# Tuning a minibinder against an anti-sigma factor antagonist

The target is an anti-sigma factor antagonist from a candidate division KSB1 bacterium, and the binder is a 74-residue minibinder. Nothing here has been tested at the bench: structures and changes in binding are all computed predictions.

Target sequence: MQLIANTAEGITTLNLHGKLDSFTSNRLQEELLGLLVEGARKVIVDFSQVDYISSAGIRVFYVAAQRLEEISGRMVFCALPPHVKKIFDIVDMSSEFKIFATPGEAFRHLREEVS

Starting design: GEKYIVPATKKQAKEIQKLEDKFYEENGYNDNVLFVVFKGKVKVFFFADEDDPGAEESRPLFDRMIAAVKAILA

Modelled complex:
Amino acid sequence: MQLIANTAEGITTLNLHGKLDSFTSNRLQEELLGLLVEGARKVIVDFSQVDYISSAGIRVFYVAAQRLEEISGRMVFCALPPHVKKIFDIVDMSSEFKIFATPGEAFRHLREEVS
Amino acid sequence: GEKYIVPATKKQAKEIQKLEDKFYEENGYNDNVLFVVFKGKVKVFFFADEDDPGAEESRPLFDRMIAAVKAILA
Repeated sequence: MQLIANTAEGITTLNLHGKLDSFTSNRLQEELLGLLVEGARKVIVDFSQVDYISSAGIRVFYVAAQRLEEISGRMVFCALPPHVKKIFDIVDMSSEFKIFATPGEAFRHLREEVS
Repeated sequence: GEKYIVPATKKQAKEIQKLEDKFYEENGYNDNVLFVVFKGKVKVFFFADEDDPGAEESRPLFDRMIAAVKAILA
């Protein structure tokens, strides 16, 4: 599992690679919450390179999103593979968060909210 | 999948957070049960396909989590 973060116009895009499971979730949580400590407030999570996600991986994003809510931030998701989208539907991620087909659409959405 | 979602006050949410921590400490992560507190709501999910024969082994854990949450909310 690898996380690559890029920030432009106050919007941080996270590109995740590999499997998000119990073996990788502690590292993922540590890195994601660290970005919030460093000032990230508008976060796009790009799932295009994610092979698998377990309940441990889903919990990381719920925890981070709760932290963002407490500091008036926003988390959105993009480029979900179909099997990940099914899991998001099952665990209410689809109803709690905005999900975009592409990172460009997610970026434009968050830029418009900030104006 | 099956789910249990209920609102919680700030005081109840703090108590439920301790329950969540204990749950993960005692049981570790489980692929079929998700327990979170988000936006003033407690959410417990059980998710399994009918093709996942191991999923039913997690149903007692799902039931225990719901019972524990209900006891706090009582």

The starting design lays its second and third strands against a largely helical face of the target. Binder Leu34, Val36 and Phe38 meet target Tyr62 and its neighbours, while binder Phe45 and Phe47 cover target Val91. Salt bridges join binder Glu20 to target Arg59, and binder Lys3, Lys39 and Lys43 to the target's acidic side chains at Glu69, Asp92 and Glu96. The binder loop carrying Tyr29 and Asn30 reaches target Ser22, Ser55 and Ala56.

Each step mutates the incumbent, the best binder so far.

## 1. Leu34 to Asn and Val36 to Gln

With Leu34 to Asn and Val36 to Gln, both on the second strand, predicted affinity falls sharply. Leu34 contacts target Ser55, Ile58, Arg59, Tyr62 and Val91, whereas asparagine engages only Ser55, through packing and hydrogen bonds. Gln36 keeps target Tyr62 but loses Arg59. The new hydrogen bonds probably cannot repay the lost nonpolar packing, though neither mutation is isolated. The starting design stays.

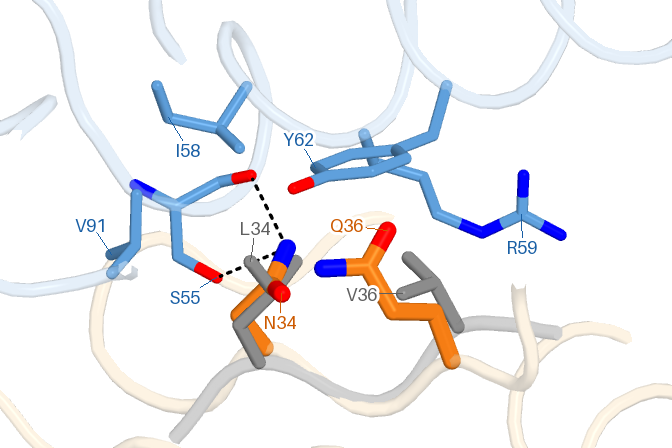
Leu34 to Asn and Val36 to Gln, with old side chains gray, new ones orange, and target Ser55, Ile58, Arg59, Tyr62 and Val91 blue. In every panel, a dashed line is a polar contact in that particular model; the discussion ignores those that don't recur across predictions.

## 2. Val6 to Ala

Val6 to Ala leaves predicted affinity essentially unchanged. Neither side chain at this first-strand position makes lasting contact with the target, which likely explains the indifference. Val6 is retained.

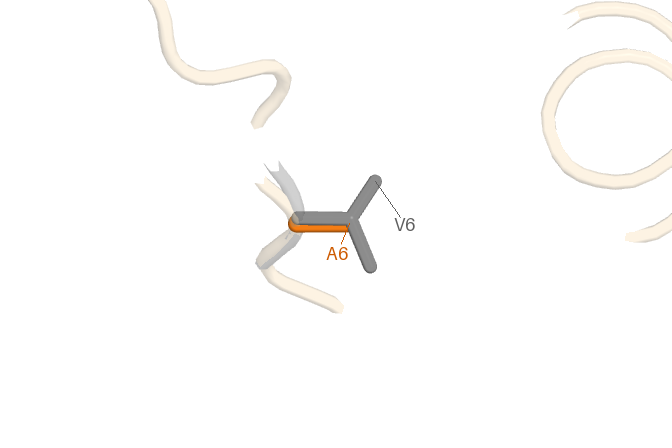
Val6 to Ala, with no target residue near enough to draw.

## 3. Phe47 to Leu

Predicted affinity holds level after Phe47 to Leu. In this binder loop, phenylalanine rests against target Ser55, Ile90 and Val91. The smaller leucine gives up Ile90 but keeps the other contacts, apparently an adequate substitute. The incumbent is unchanged.

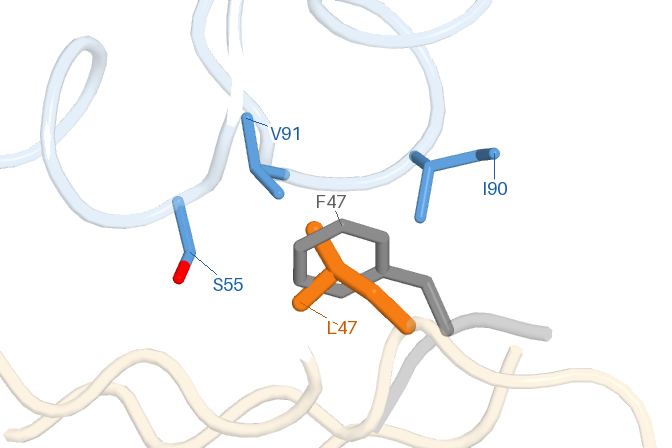
Phe47 to Leu beside target Ser55, Ile90 and Val91.

## 4. Tyr29 to Pro

Tyr29 to Pro raises predicted affinity and enters the incumbent. Tyrosine touches target Ser22 and Ala56, while proline keeps only Ser22. Binder Asn30 trades its backbone hydrogen bond to target Ser55 for a backbone-to-backbone bond with Ala56. Binder Asp31 settles against target Ser22, and binder Leu34 leaves target Ser55. Proline restricts the backbone, so it may hold this loop in a better-fitting shape.

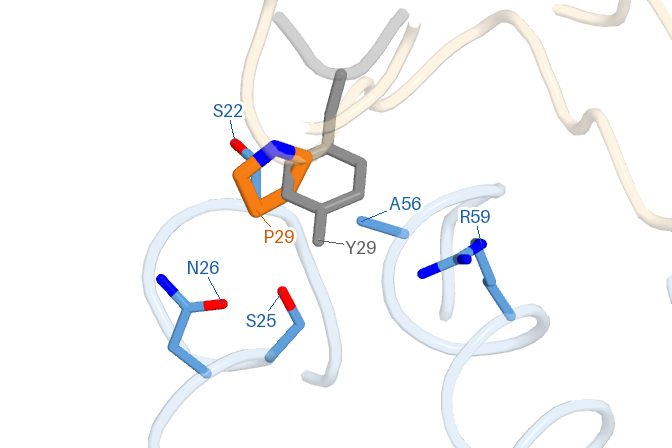
Tyr29 to Pro with target Ser22, Ser25, Asn26, Ala56 and Arg59.

## 5. Tyr24 to Trp and Asn32 to Arg

Combining Tyr24 to Trp with Asn32 to Arg lowers predicted affinity, and both are dropped. On the binder's first helix, tryptophan lies against target Arg59 just as tyrosine does. Loop position 32 only grazes target Ser55 with either residue. Binder Phe47 loses a contact with target Ser54, but the contacts offer no clear cause.

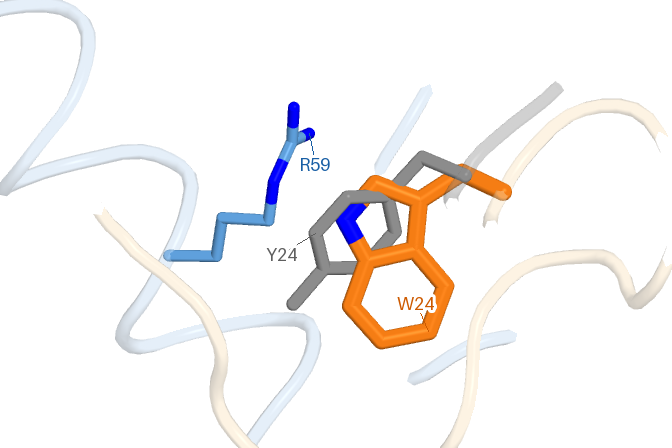
Tyr24 to Trp next to target Arg59.

## 6. Phe35 to Leu and Lys43 to Arg

Predicted affinity falls with Phe35 to Leu and Lys43 to Arg. Position 35, on the second strand, hardly reaches target Arg59 in either form. On the third strand, Lys43 forms salt bridges with both target Asp92 and Glu96, whereas arginine engages only Glu96. The lost bridge is a plausible cause, although removing the Phe35 ring could also affect the binder's own packing. Neither mutation is kept.

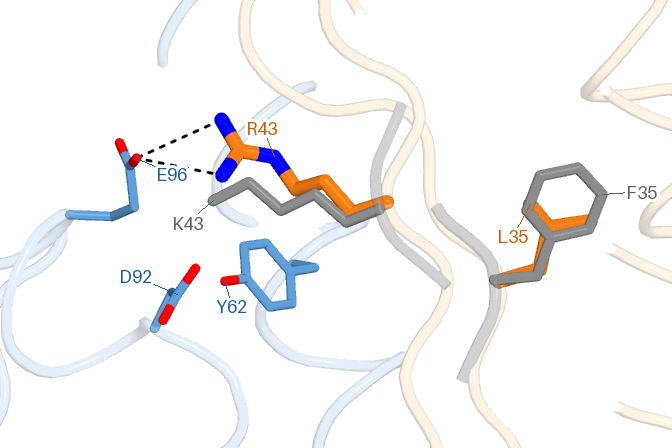
Lys43 to Arg and Phe35 to Leu, with target Tyr62, Asp92 and Glu96.

## 7. Val36 to Thr and Lys39 to Arg

This step pairs Val36 to Thr with Lys39 to Arg, and predicted affinity rises. Threonine, branched like valine, stays on target Tyr62 while losing Arg59. In the binder loop after this strand, the incumbent's Lys39 merely leans on target Glu69. Arginine forms salt bridges with target Glu69 and Glu96 and donates a hydrogen bond to the Glu96 backbone. Its broad guanidinium group seems well suited to this acidic patch, but the gain belongs to the pair. Both carry forward.

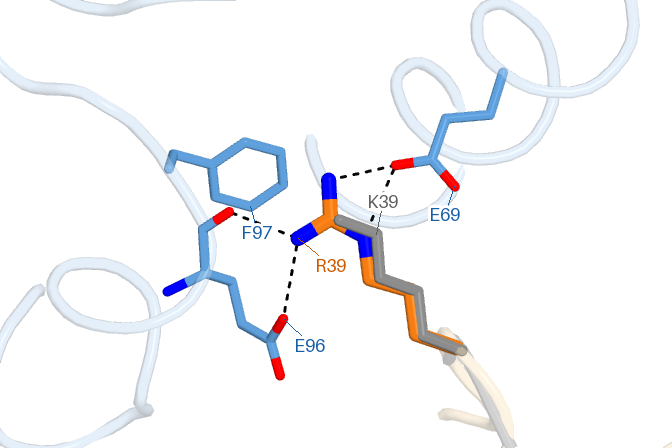
Lys39 to Arg among target Glu69, Glu96 and Phe97.

## 8. Leu34 to Trp

Leu34 to Trp sends predicted affinity steeply down. Tryptophan keeps leucine's contacts with target Ile58, Arg59, Tyr62 and Val91 and adds Ser55. Elsewhere, binder Tyr24, Pro29 and Asn30 lose their respective holds on target Arg59, Ser22 and Ala56. The bulky ring probably pushes the neighbouring helix and loop out of position. Leu34 stays.

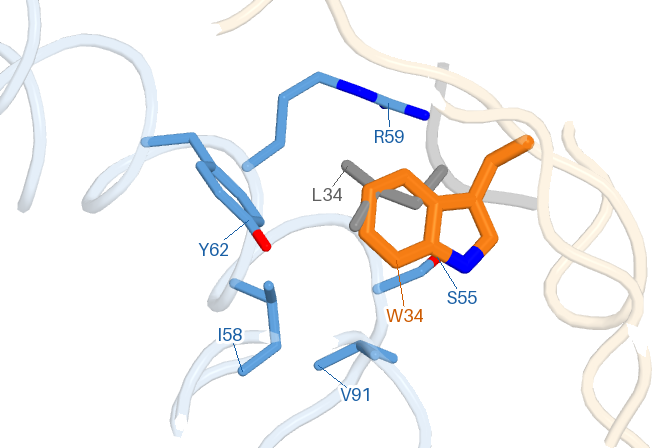
Leu34 to Trp with target Ser55, Ile58, Arg59, Tyr62 and Val91.

## 9. Glu20 to Asp

After Glu20 to Asp, predicted affinity is about the same. The shorter acid on the first helix preserves the salt bridge to target Arg59, and binder Tyr24 gains a hydrogen bond to target Asn26. Either length appears to serve, and the incumbent keeps glutamate.

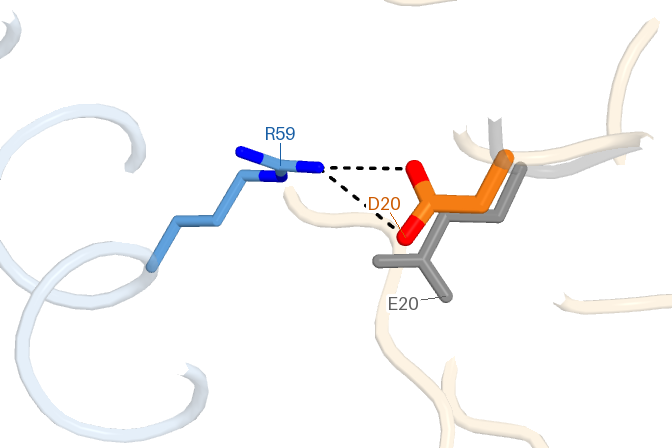
Glu20 to Asp beside target Arg59.

## 10. Asp52 to Ile

Asp52 to Ile makes no appreciable difference to predicted affinity. The aspartate in this binder loop has no stable target partner, while isoleucine reaches the target's Tyr52. Binder Pro29 also gains target Asn26, but binder Phe47 loses target Ile87. These shifts may cancel, and the mutation is set aside.

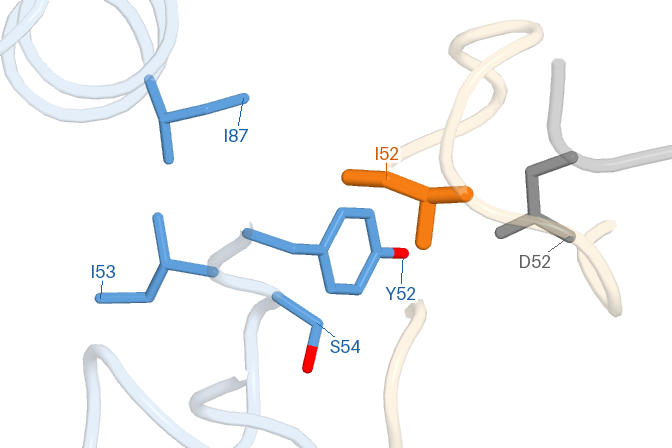
Binder Asp52 to Ile with target Tyr52, Ile53, Ser54 and Ile87.

## 11. Asp49 to Leu

Predicted affinity stays flat with Asp49 to Leu. Aspartate, in the same loop, only brushes target Tyr52, whereas leucine sits against both Tyr52 and Ile87. The contacts do not explain why this extra hydrophobic packing earns nothing. Asp49 remains.

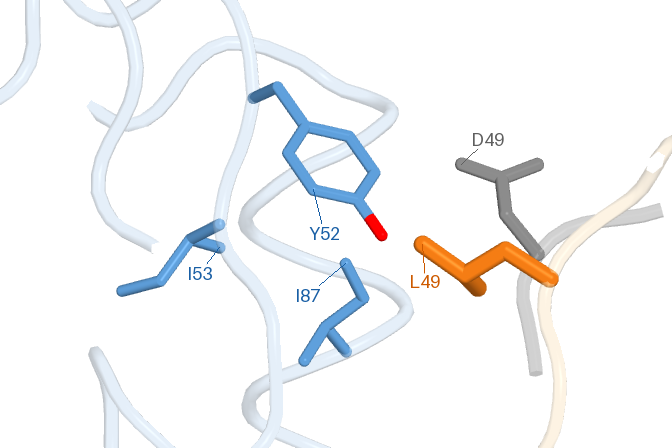
Asp49 to Leu near target Tyr52, Ile53 and Ile87.

## 12. Asp31 to His

Asp31 to His brings a large fall in predicted affinity. From its binder loop, aspartate hydrogen-bonds to target Ser22 and Ser54 and to the Ser22 backbone, while its own backbone pairs with that of target Ser55. Histidine makes only a backbone hydrogen bond to Ser55, and binder Asn30 loses its bond to target Ala56. A compact carboxylate seems to fit this cluster of donors in a way the larger ring cannot. The incumbent stands.

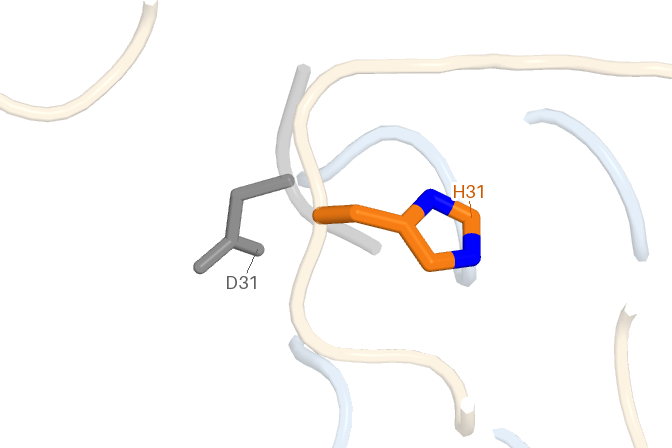
Asp31 to His, with the old binder laid onto the new pose and no target residue close enough to draw.

## 13. Phe38 to Asp

With Phe38 to Asp, predicted affinity falls heavily. This second-strand phenylalanine nestles among target Tyr62, Ala65, Gln66, Glu96 and Phe97. Aspartate keeps only the Tyr62 packing and puts a negative charge near Glu96. Binder Arg39 and Lys41 lose salt bridges, and binder Leu34 loses target Ile58. Lost packing and repulsion likely outweigh new hydrogen bonds from binder Thr36 and Val37 to target Gln66. The mutation is discarded.

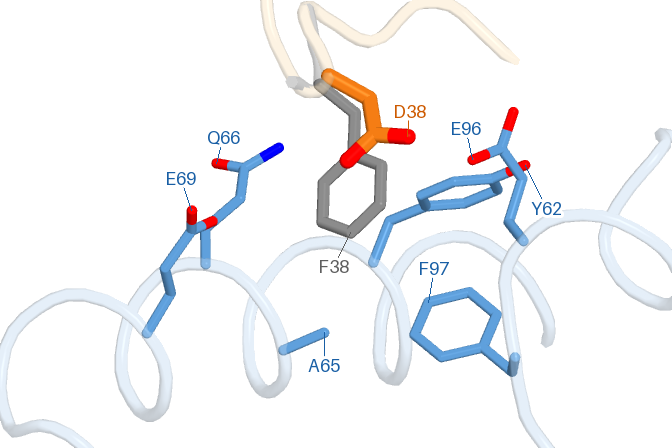
Phe38 to Asp with target Tyr62, Ala65, Gln66, Glu69, Glu96 and Phe97.

## 14. Asn32 to Gly and Leu34 to Ser

Together, Asn32 to Gly and Leu34 to Ser cut predicted affinity severely, so neither is adopted. Glycine gains a backbone hydrogen bond to target Ser55, which asparagine scarcely reaches. Ser34 also bonds to Ser55, but abandons target Ile58, Arg59, Tyr62 and Val91. Binder Asp31 ends up near the like-charged target Asp21. As in step 1, a polar residue at position 34 is the likely culprit, with a second mutation clouding the comparison.

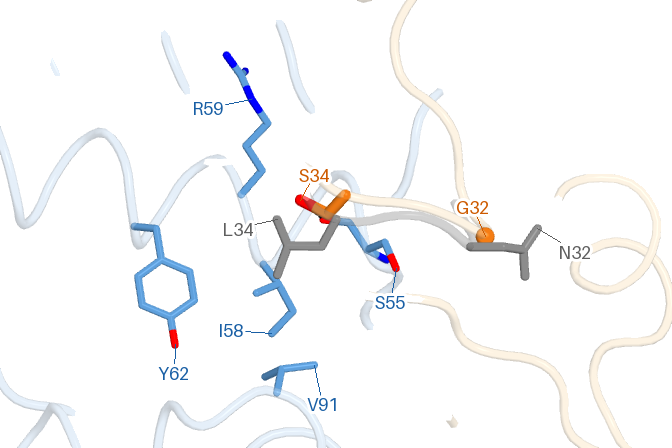
Leu34 to Ser and Asn32 to Gly, with target Ser55, Ile58, Arg59, Tyr62 and Val91.

## 15. Asp49 to Ile

Asp49 to Ile leaves predicted affinity roughly where it is. Isoleucine turns a glancing contact with target Tyr52 into packing against Tyr52 and Ser54, and a few contacts appear elsewhere. Alongside steps 10 and 11, this suggests that hydrophobic additions to this loop offer little. The incumbent holds.

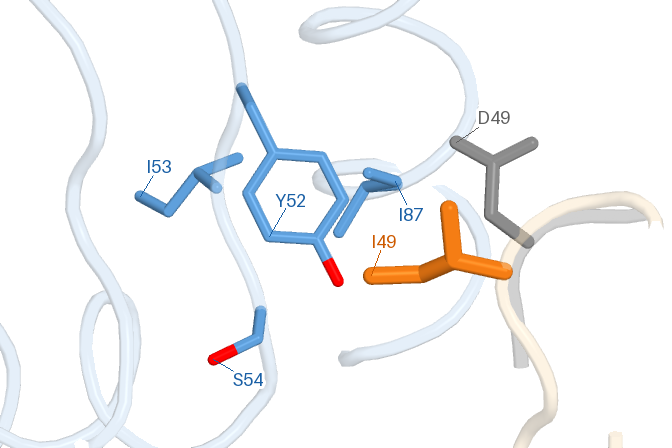
Asp49 to Ile near target Tyr52, Ile53, Ser54 and Ile87.

## 16. Phe47 to Leu

On the current incumbent, Phe47 to Leu raises predicted affinity and is kept. Phenylalanine now sits on target Ile87 and Ile90, whereas leucine reaches Ser55, Ile90 and Val91. In step 3, the same mutation is neutral and the ring already has those partners. The intervening mutations may have shifted the fit so that leucine recovers contacts the ring no longer makes.

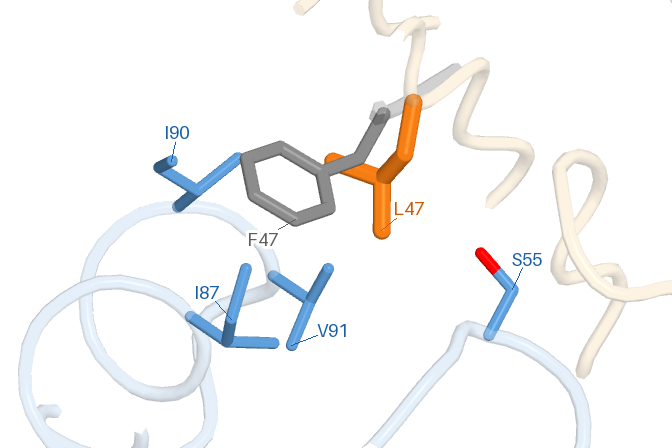
Phe47 to Leu with target Ser55, Ile87, Ile90 and Val91.

## 17. Phe35 to Ser and Lys41 to Asn

Predicted affinity falls sharply after Phe35 to Ser and Lys41 to Asn, and both are rejected. In the incumbent, the Phe35 backbone hydrogen-bonds to target Arg59, and third-strand Lys41 skims target Glu96. The mutant cannot be placed reliably on the target, so its contacts are unknown. Losing the aromatic ring might destabilize the binder's fold, but that is conjecture.

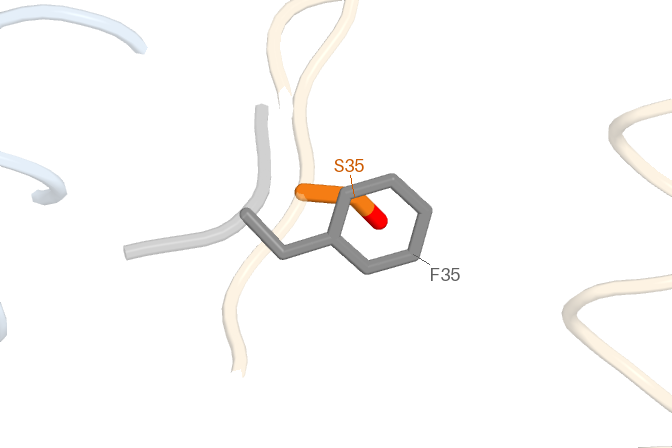
Phe35 to Ser, with no target residue within drawing range.

## The resulting design

The best design comes from step 16 and carries Tyr29 to Pro, Val36 to Thr, Lys39 to Arg and Phe47 to Leu. Its predicted affinity is far above that of the start, and its interface is modelled with confidence.

Final sequence: GEKYIVPATKKQAKEIQKLEDKFYEENGPNDNVLFTVFRGKVKVFFLADEDDPGAEESRPLFDRMIAAVKAILA

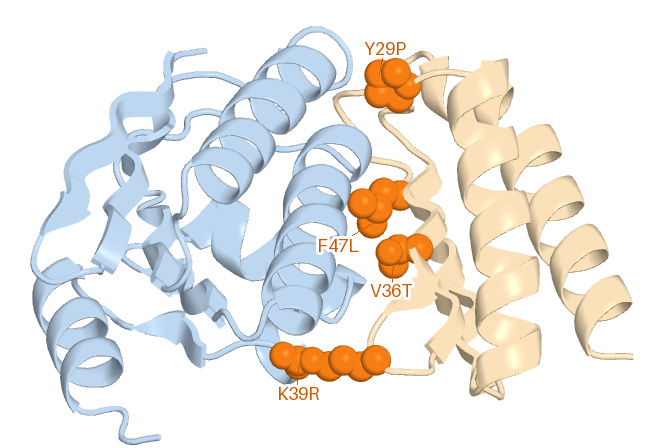
The whole final complex, with the target pale blue, the binder pale orange and side chains that differ from the start as orange spheres.

## What this target wants from a binder

The predictions favor a hydrophobic centre with well-matched side chains: leucine at binder position 34 against target Ile58, Tyr62 and Val91, and phenylalanine at 38 against target Tyr62 and Phe97. Binder Phe45 and Leu47 extend this surface around target Val91, although leucine's advantage depends on the rest of the design.

Around that centre, they favor complementary charges. Either acid at binder position 20 pairs with target Arg59. Binder Arg39, introduced together with Thr36, spans target Glu69 and Glu96, while binder Lys43 spans target Asp92 and Glu96. In the binder loop facing target Ser22 and Ser54, the preference is for proline at 29 and aspartate at 31, with the Asn30 backbone bonded to target Ala56.

The predictions argue against small polar or oversized residues at binder position 34, an acid at 38 and histidine at 31. Both paired changes that remove Phe35 also fare poorly. Hydrophobic residues at binder positions 49 and 52 add contacts without raising predicted affinity.